# Substitutions in a minibinder against a Flavobacteriaceae benzoate transporter

The target is a Flavobacteriaceae protein annotated as a benzoate transporter, possibly just one domain of it.

Target sequence: MTTEIQKLDRNLREKRSEYYNKLQEPLSETKIEDLEIKYNIKLPEDLKELYLWKNGQDYTCYESFVNNSQFEPLEQVLSGNKELTEMIGYDFEIENWWNKNWLPIFGNGGGSYICYDIEGIFTKQKGQLISYWNEYNDRNVIAPNLSDFIKSLNEYYEETPTSEFDEYFDITSKISKWKKEFIVDKRIIH

The 65-residue binder starts as: MRRRRRRLFIRMRGSEDFARDDSARVTIDGDDEEAIFLALYDRFHDKFTYEEIREDARHLAKRLR

Predicted structure:
Amino acid sequence: MTTEIQKLDRNLREKRSEYYNKLQEPLSETKIEDLEIKYNIKLPEDLKELYLWKNGQDYTCYESFVNNSQFEPLEQVLSGNKELTEMIGYDFEIENWWNKNWLPIFGNGGGSYICYDIEGIFTKQKGQLISYWNEYNDRNVIAPNLSDFIKSLNEYYEETPTSEFDEYFDITSKISKWKKEFIVDKRIIH
Amino acid sequence: MRRRRRRLFIRMRGSEDFARDDSARVTIDGDDEEAIFLALYDRFHDKFTYEEIREDARHLAKRLR
Repeated sequence: MTTEIQKLDRNLREKRSEYYNKLQEPLSETKIEDLEIKYNIKLPEDLKELYLWKNGQDYTCYESFVNNSQFEPLEQVLSGNKELTEMIGYDFEIENWWNKNWLPIFGNGGGSYICYDIEGIFTKQKGQLISYWNEYNDRNVIAPNLSDFIKSLNEYYEETPTSEFDEYFDITSKISKWKKEFIVDKRIIH
Repeated sequence: MRRRRRRLFIRMRGSEDFARDDSARVTIDGDDEEAIFLALYDRFHDKFTYEEIREDARHLAKRLR
């Protein structure tokens, strides 16, 4: 378990205890392997470490994890990936409107996600985080990797008095230094 | 005046089922809580209670602002 996940566990326990108690139990390595087989996808190690810590938030929990997005359980992530990937070439007629190597780990409930980009389709750097917008063709990189994203989240918690915490907070100001802008607009064709 | 129409891909909270039946593309005429509620109710009333749909719509409206 990474240092940043250990810090996040402490910060949530201390500053958001009700939300922390609505996080789902860690997955086992065996359960993660079963899901990888079921969905025919191999989880990167840093993402696996996240789910070995907690398996997203409870389905009845409406609070945001970060940036108006909820922390999705792993099977929901993989099912969502499969569903969106099946829409490529049908509902999705723009190249990389969706990409099969994007894992939608944090979702706003309206079809937009912070995705883990396994292959780094736009930058060739594997494991970057990108914004996927259901209604917009921006596909910006927002963090170079999961660990740096969590580090910025931890910095937010460590700098924010508990009395000033707003569950609709975002960390955009702390991650903007990594932003790389991409717009998808080329039609998939025949 | 015309309301803005939005096409969203919704996943209902409170479901243990990860199948497509808990997710749907919906069209919303506006972005206030009532518009969201009506669209979700039309799609999900046979699987979720009125109260569950109302609660989800309330929170979704806040996240979509």

The site combines a helical face, including target Q76 and E83, with loops that present Y59, Y62, N68, N108 to G111, N134 and E135. The starting binder meets it mainly with its first strand, the following loop and its second helix.

All structures and binding outcomes here are computed predictions, not measurements. Each variant is built on and compared with the working design, the best one so far.

## D56F

With D56F, the modelled interface improves. Binder D56, in the second helix, lies against target Y62; phenylalanine keeps that contact and also reaches target G109. A nonpolar ring probably suits a tyrosine and an exposed glycine better than a carboxylate, which is costly to strip of water. Binder R63 also gains a hydrogen bond to target N68. D56F enters the working design.

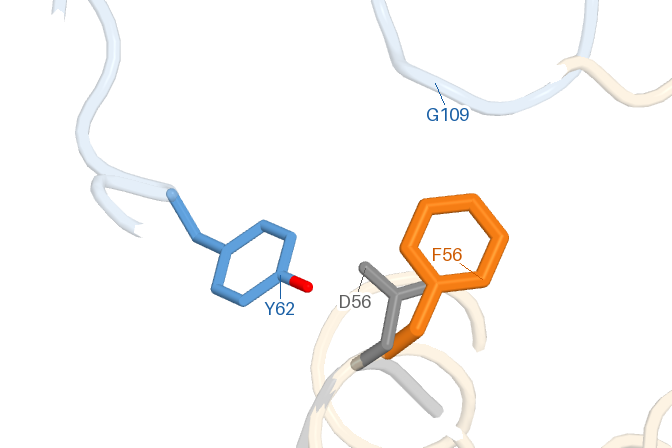
D56F beside target Y62 and G109, with the old side chain gray, the new one orange and target residues blue. The close-ups each come from a single predicted structure, whose polar contacts are dashed; the discussion ignores those that don't recur across predictions.

## R7L/R13G/E55Q

The modelled interface deteriorates under R7L/R13G/E55Q, and no reliable pose emerges. Binder R13 had packed against target Y59 and Q76 and hydrogen-bonded to the latter, while R7 only grazed target N134 and E135, and E55 rested on target Y62. Glycine removes a side chain and loosens the loop, making it a plausible but unproven cause. The variant is dropped.

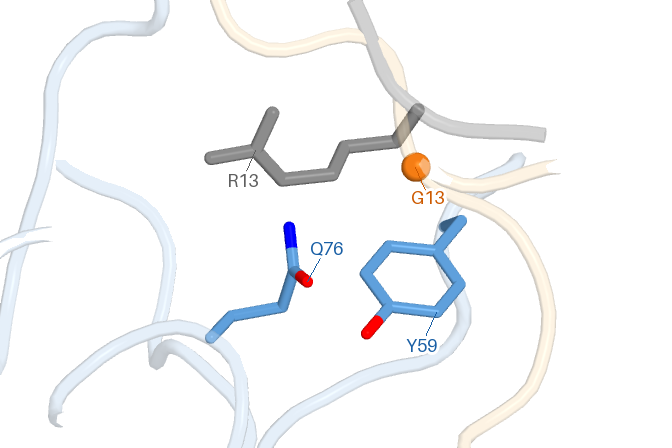
R13G with target Y59 and Q76.

## R63K

R63K alone makes the modelled interface deteriorate sharply, leaving the binder's placement uncertain. Binder R63, in the second helix, hydrogen-bonds to target N68 and the Y62 backbone, and packs against N68, N108 and Y168. Lysine keeps the charge, so what matters is probably arginine's flat guanidinium group, which donates hydrogen bonds in several directions. Arginine stays.

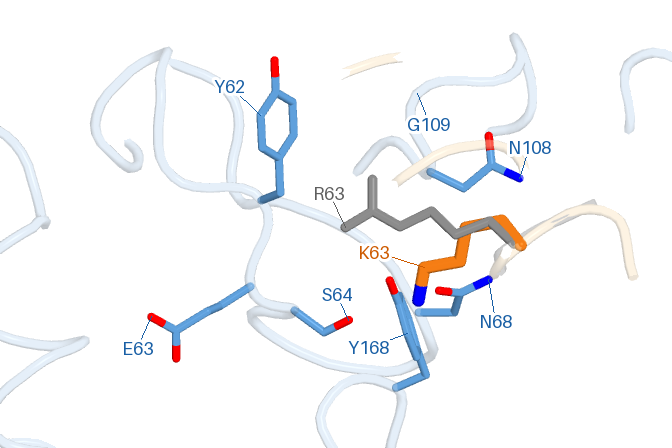
R63K, laid onto the earlier pose, among target Y62, N68, N108 and Y168.

## R4F/R25M/E52L

R4F/R25M/E52L leaves the modelled interface essentially unchanged. Binder position 4 gives up a salt bridge to target E135 and a hydrogen bond to Y136. On the second strand, M25 trades a salt bridge with target D91 for packing on M87, while position 52 still only brushes target Y62. Binder R13 gains contacts with target P73 and the Q57 backbone. Losses and gains may cancel, or these exposed salt bridges may contribute little. None of the substitutions is kept.

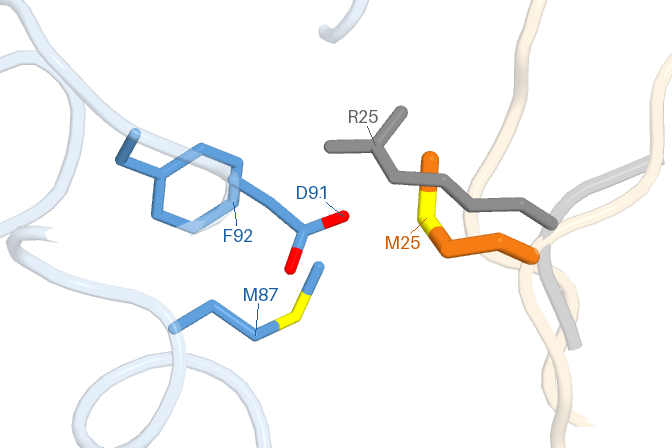
R25M near target M87, D91 and F92.

## F9W/R13I/E55A

F9W/R13I/E55A improves the modelled interface. On the binder's first strand, F9 packed against target L84 and M87, whereas tryptophan holds only M87. I13 retains the packing on target Y59 and Q76 without arginine's hydrogen bond, A55 largely withdraws from target Y62, and binder R11 gains contact with target S79. These contacts do not clearly explain the gain, though they suggest that position 13 can do without a charge. All three are carried forward.

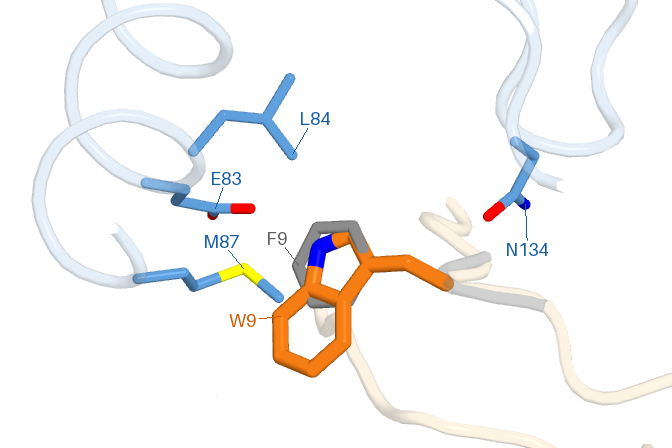
F9W with target E83, L84, M87 and N134.

## F18P

The modelled interface deteriorates with F18P. From the loop after the first strand, binder F18 spreads across target Y59, E75, Q76 and S79; proline makes no lasting contact, and binder R11 loses its packing on S79. The lost aromatic surface probably costs more in this setting than is recovered by a new hydrogen bond from binder R63 to the target N68 backbone. The working design is unchanged.

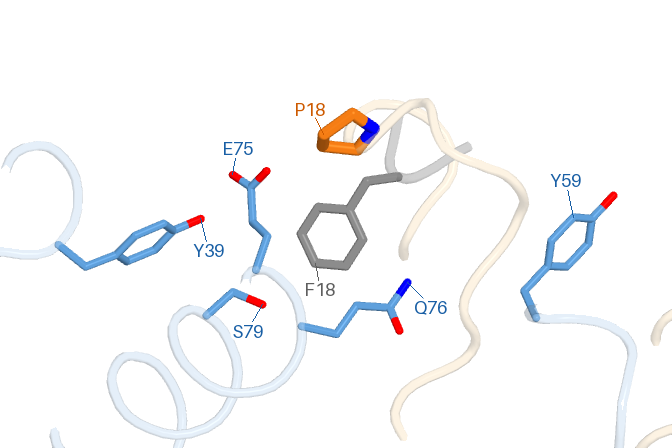
F18P with target Y59, E75, Q76 and S79.

## L8F/R63K/L64I

L8F/R63K/L64I brings a steep deterioration in the modelled interface, with no dependable pose. Binder L8 had packed on target N134 and E135, L64 had skimmed target N108 and G110, and R63 had hydrogen-bonded to target S64, N68 and the Y62 backbone. R63K was very damaging alone and could account for the result, so little is learned about its companions. All are discarded.

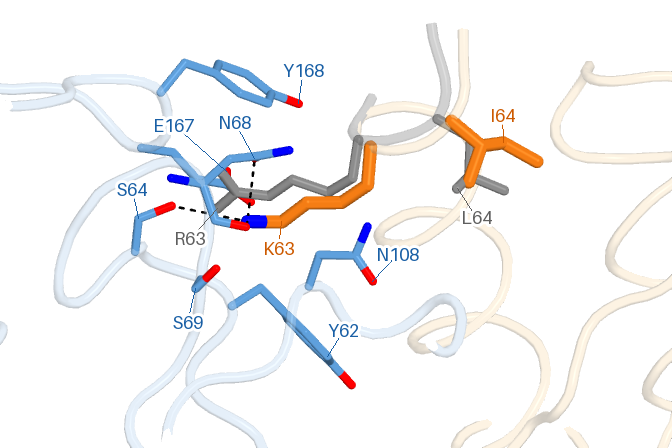
R63K and L64I near target Y62, S64, N68, N108 and Y168.

## F18P/A35S/F56L

Under F18P/A35S/F56L, the modelled interface improves greatly. Binder P18 now touches target E75, L56 covers target Y62 and G109 as phenylalanine did, and position 35, in the first helix, stays clear of the target. Binder W9 gains a backbone hydrogen bond to target N134, while R63 loses its bond to the target Y62 backbone.

Since F18P alone was unfavorable, either its effect depends on its companions or they outweigh it. The smaller leucine may let the binder settle differently, but no variant isolates that. This becomes the working design.

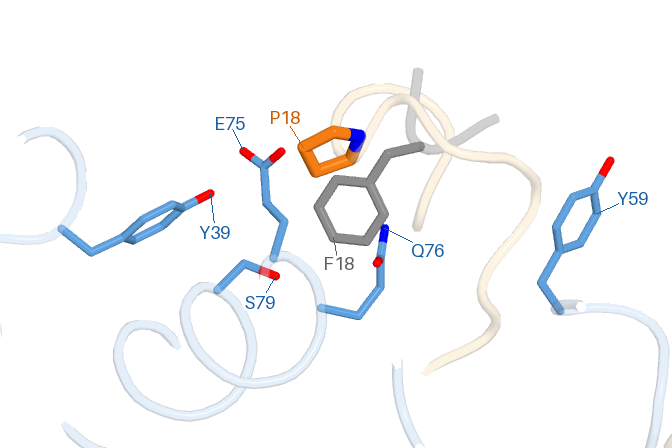
F18P with target Y59, E75, Q76 and S79.

## L8E/R11Y/S23A

For L8E/R11Y/S23A, the modelled interface deteriorates severely and the pose becomes unreliable. Binder R11, on the first strand, had formed a salt bridge with target E83, hydrogen-bonded to S79 and the Q76 backbone, and packed on S79 and G80. Binder S23 had also hydrogen-bonded to E83. The variant thus removes both of these partners of E83 while placing an acid at binder position 8, beside target E135. Any of these changes could hurt, and none is kept.

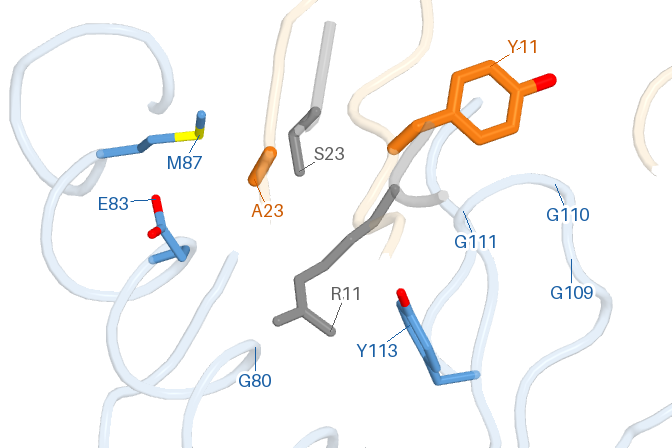
R11Y and S23A near target G80, E83, M87 and Y113.

## S15L/L56H/H59N

The modelled interface deteriorates markedly with S15L/L56H/H59N. Binder L15 packs on target Y59 and T60, where serine made only glancing contact with Y59 and Q76. H56 hydrogen-bonds to the target G109 backbone but leaves Y62, and N59 keeps target Y62 but loses histidine's bond to the N108 backbone. Binder W9 also loses contact with target E83 and N134. The new contacts apparently fail to compensate, and the variant is set aside.

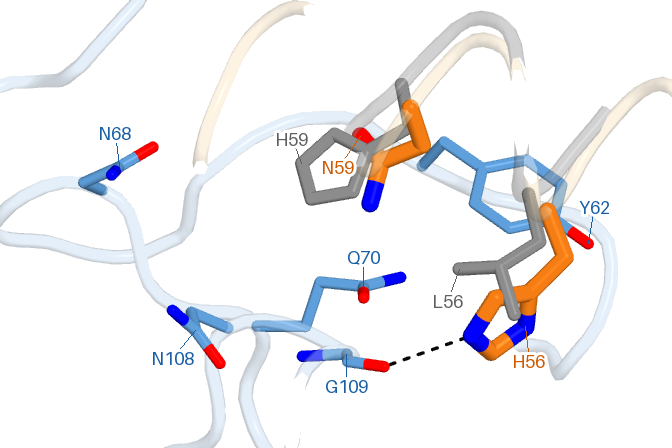
L56H and H59N with target Y62, N108 and G109.

## S15L

On its own, S15L causes a large deterioration in the modelled interface. Leucine reaches target T60, binder P18 shifts from target E75 to Y59, and binder R4 and R11 gain hydrogen bonds to target Y136 and Q76, respectively. These contacts do not explain the loss; perhaps the loop needs a small residue to hold its shape. S15L could therefore account for the previous result too. Serine stays.

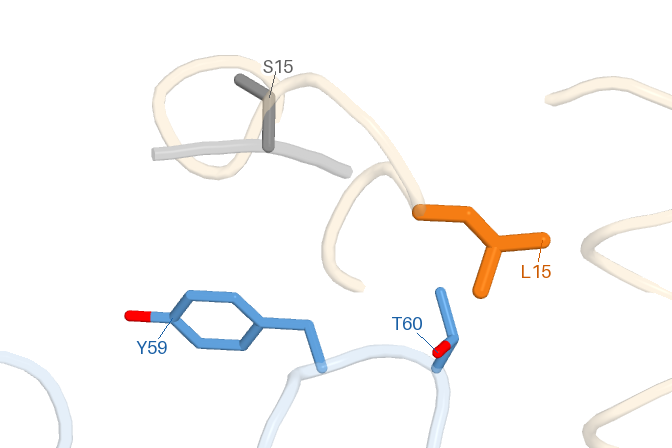
S15L beside target Y59 and T60, with the old binder laid onto the new pose.

## R11Q/E16I/L56N

With R11Q/E16I/L56N, the modelled interface deteriorates substantially. Binder Q11 gives up arginine's contacts along the target helix, including the E83 salt bridge, and pairs its backbone with target G109. I16 packs on target Y59, but N56 leaves target G109 and scarcely meets Y62. Binder W9 exchanges hydrogen bonds with target E83 and N134 for backbone pairing with G111. The strand appears to shift, plausibly because its charged anchor is gone, although the polar N56 may contribute. The working design stands.

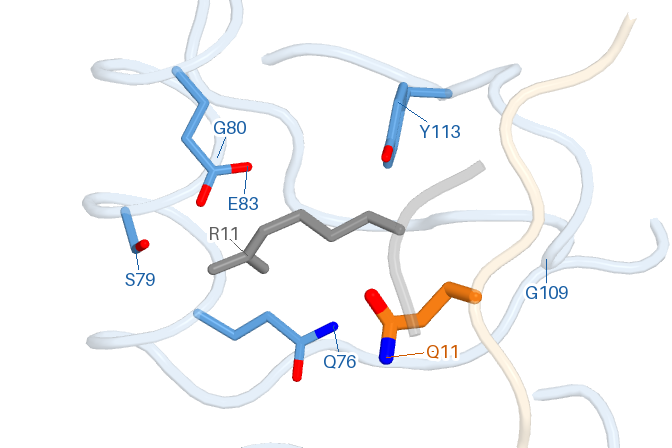
R11Q with target Q76, S79, E83 and G109.

## R11M/L56N/L60I

R11M/L56N/L60I makes the modelled interface deteriorate heavily, with no trustworthy pose. Methionine at binder position 11 is long but cannot form a salt bridge with target E83. Binder L56 and L60, which both packed on target G109, become polar and beta-branched, respectively. Separate parts of the interface change together, so the cause is unresolved. Nothing is retained.

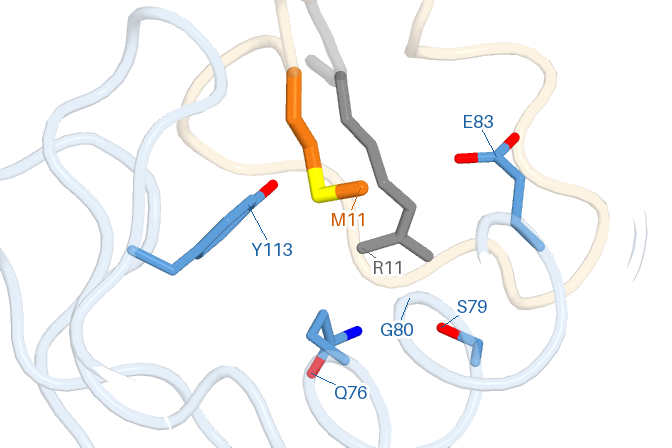
R11M, laid onto the earlier pose, near target Q76, S79 and E83.

## R7F/R11D/L60M

A large deterioration of the modelled interface follows R7F/R11D/L60M, and the binder cannot be placed with confidence. Aspartate at binder position 11 would face target E83 with a like charge, making repulsion a reasonable suspect. The changes to binder R7, at the margin of target N134 and E135, and to L60, on target G109, cannot be judged separately. The variant is dropped.

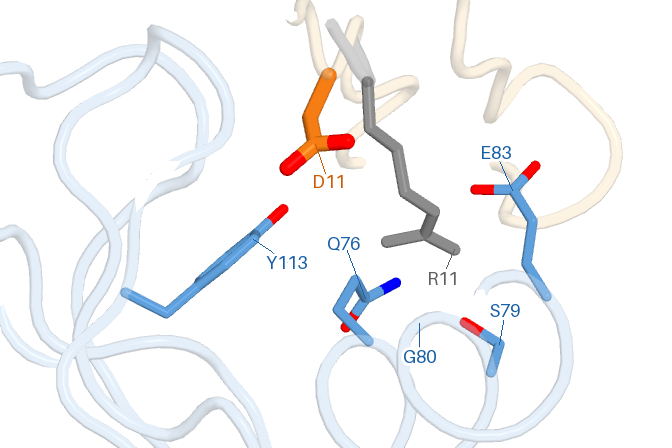
R11D, laid onto the earlier pose, near target Q76, S79 and E83.

## L8Y/R11Q/K62Y

The modelled interface deteriorates drastically under L8Y/R11Q/K62Y, again without a credible pose. Binder K62 had only brushed target Y168, but L8 packed on target N134 and E135, and R11 engaged the target helix. Every variant that replaces R11 fares much worse, which points to a need for arginine, though each carries other substitutions. None of these is kept.

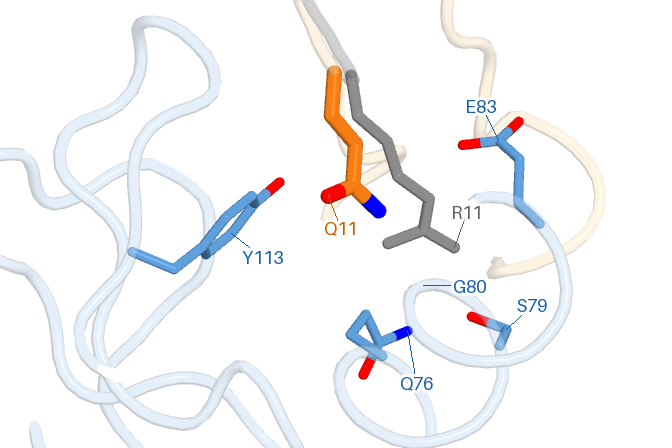
R11Q, laid onto the earlier pose, near target Q76, S79 and E83.

## E16D/R25F/A61P

E16D/R25F/A61P yields an improvement in the modelled interface. Binder F25 replaces the salt bridge to target D91 with packing on both M87 and D91, and an aromatic ring suits methionine's nonpolar side chain. The earlier M25 also reached M87 in a variant with no net gain, so that contact alone may not suffice.

Neither binder D16 nor P61 holds a steady target contact, but the second helix adjusts, perhaps around the proline. Its A55 and K62 now pack on target Y62 and Y168, respectively, while its H59 loses a hydrogen bond to the target N108 backbone. All three substitutions join the working design.

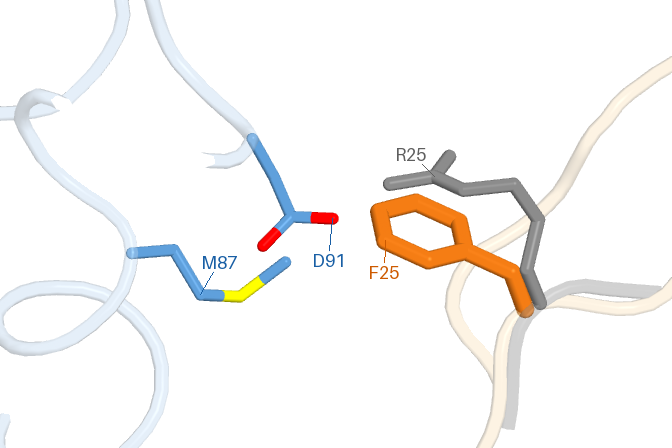
R25F with target M87 and D91.

## I13F

The modelled interface holds about steady with I13F. Phenylalanine packs on target Y59 and Q76 just as the binder's isoleucine does, suggesting that the larger ring adds little useful coverage. Isoleucine remains.

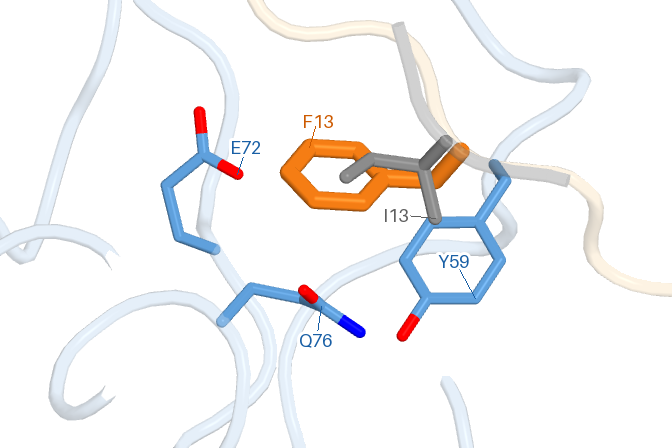
I13F with target Y59, E72 and Q76.

## R4W/L8N/I13S

With R4W/L8N/I13S, the modelled interface deteriorates strongly and no convincing pose is found. Binder R4 had no stable target contact, whereas L8 packed on target E135 and I13 on target Y59 and Q76. Smaller polar side chains at 8 and 13 probably strip away that packing, though their shares cannot be separated. The variant is not adopted.

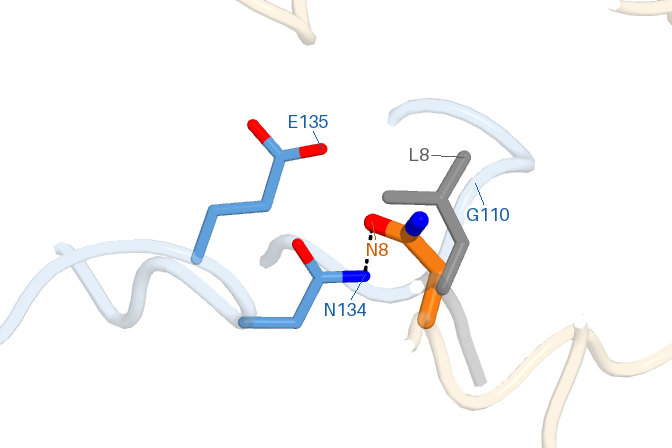
L8N near target G110, N134 and E135.

## The final design

The best design overall combines F9W/R13I/E16D/F18P/R25F/A35S/E55A/D56L/A61P. Its modelled interface is greatly improved over the start and is predicted with confidence.

Final sequence: MRRRRRRLWIRMIGSDDPARDDSAFVTIDGDDEESIFLALYDRFHDKFTYEEIRALARHLPKRLR

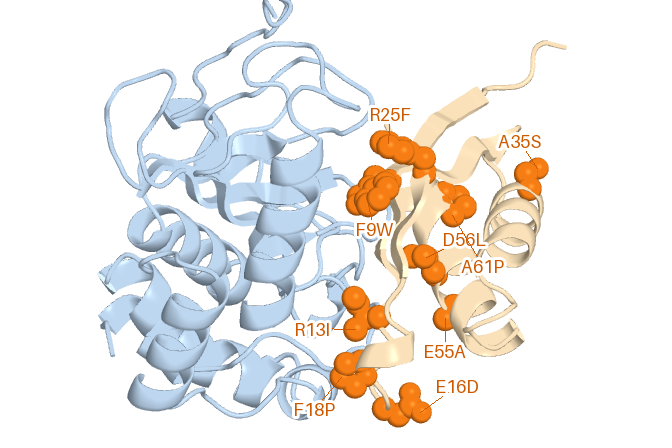
The final complex, with the target pale blue, the binder pale orange and side chains that differ from the start as orange spheres.

## What this target wants from a binder

The predictions favor arginine at binder positions 63 and 11. In the final model, R63 hydrogen-bonds to target S64, Q70 and the backbone of Y62, N68 and N108, and even lysine is a poor substitute. R11, together with binder S23, engages target E83; the evidence for R11 is consistent but comes from combined substitutions.

Between and around these anchors, the predictions favor nonpolar packing: binder L56 and L60 over target G109, with L56 also on Y62; W9 and F25 against target M87; and isoleucine or phenylalanine at binder position 13 against target Y59 and Q76. Binder L8 is worth keeping beside target E135, although it is never changed alone. At the edges, binder R6 and R65 form salt bridges with target E135 and D138, but neither is tested.

The clearest substitutions to avoid are R63K and S15L. The predictions also argue, less directly, against replacing binder R11 or L8, shrinking position 13 to glycine or serine, and making position 56 polar. P18 is supported only in combination with S35 and L56, so it should not be transferred to another design by itself.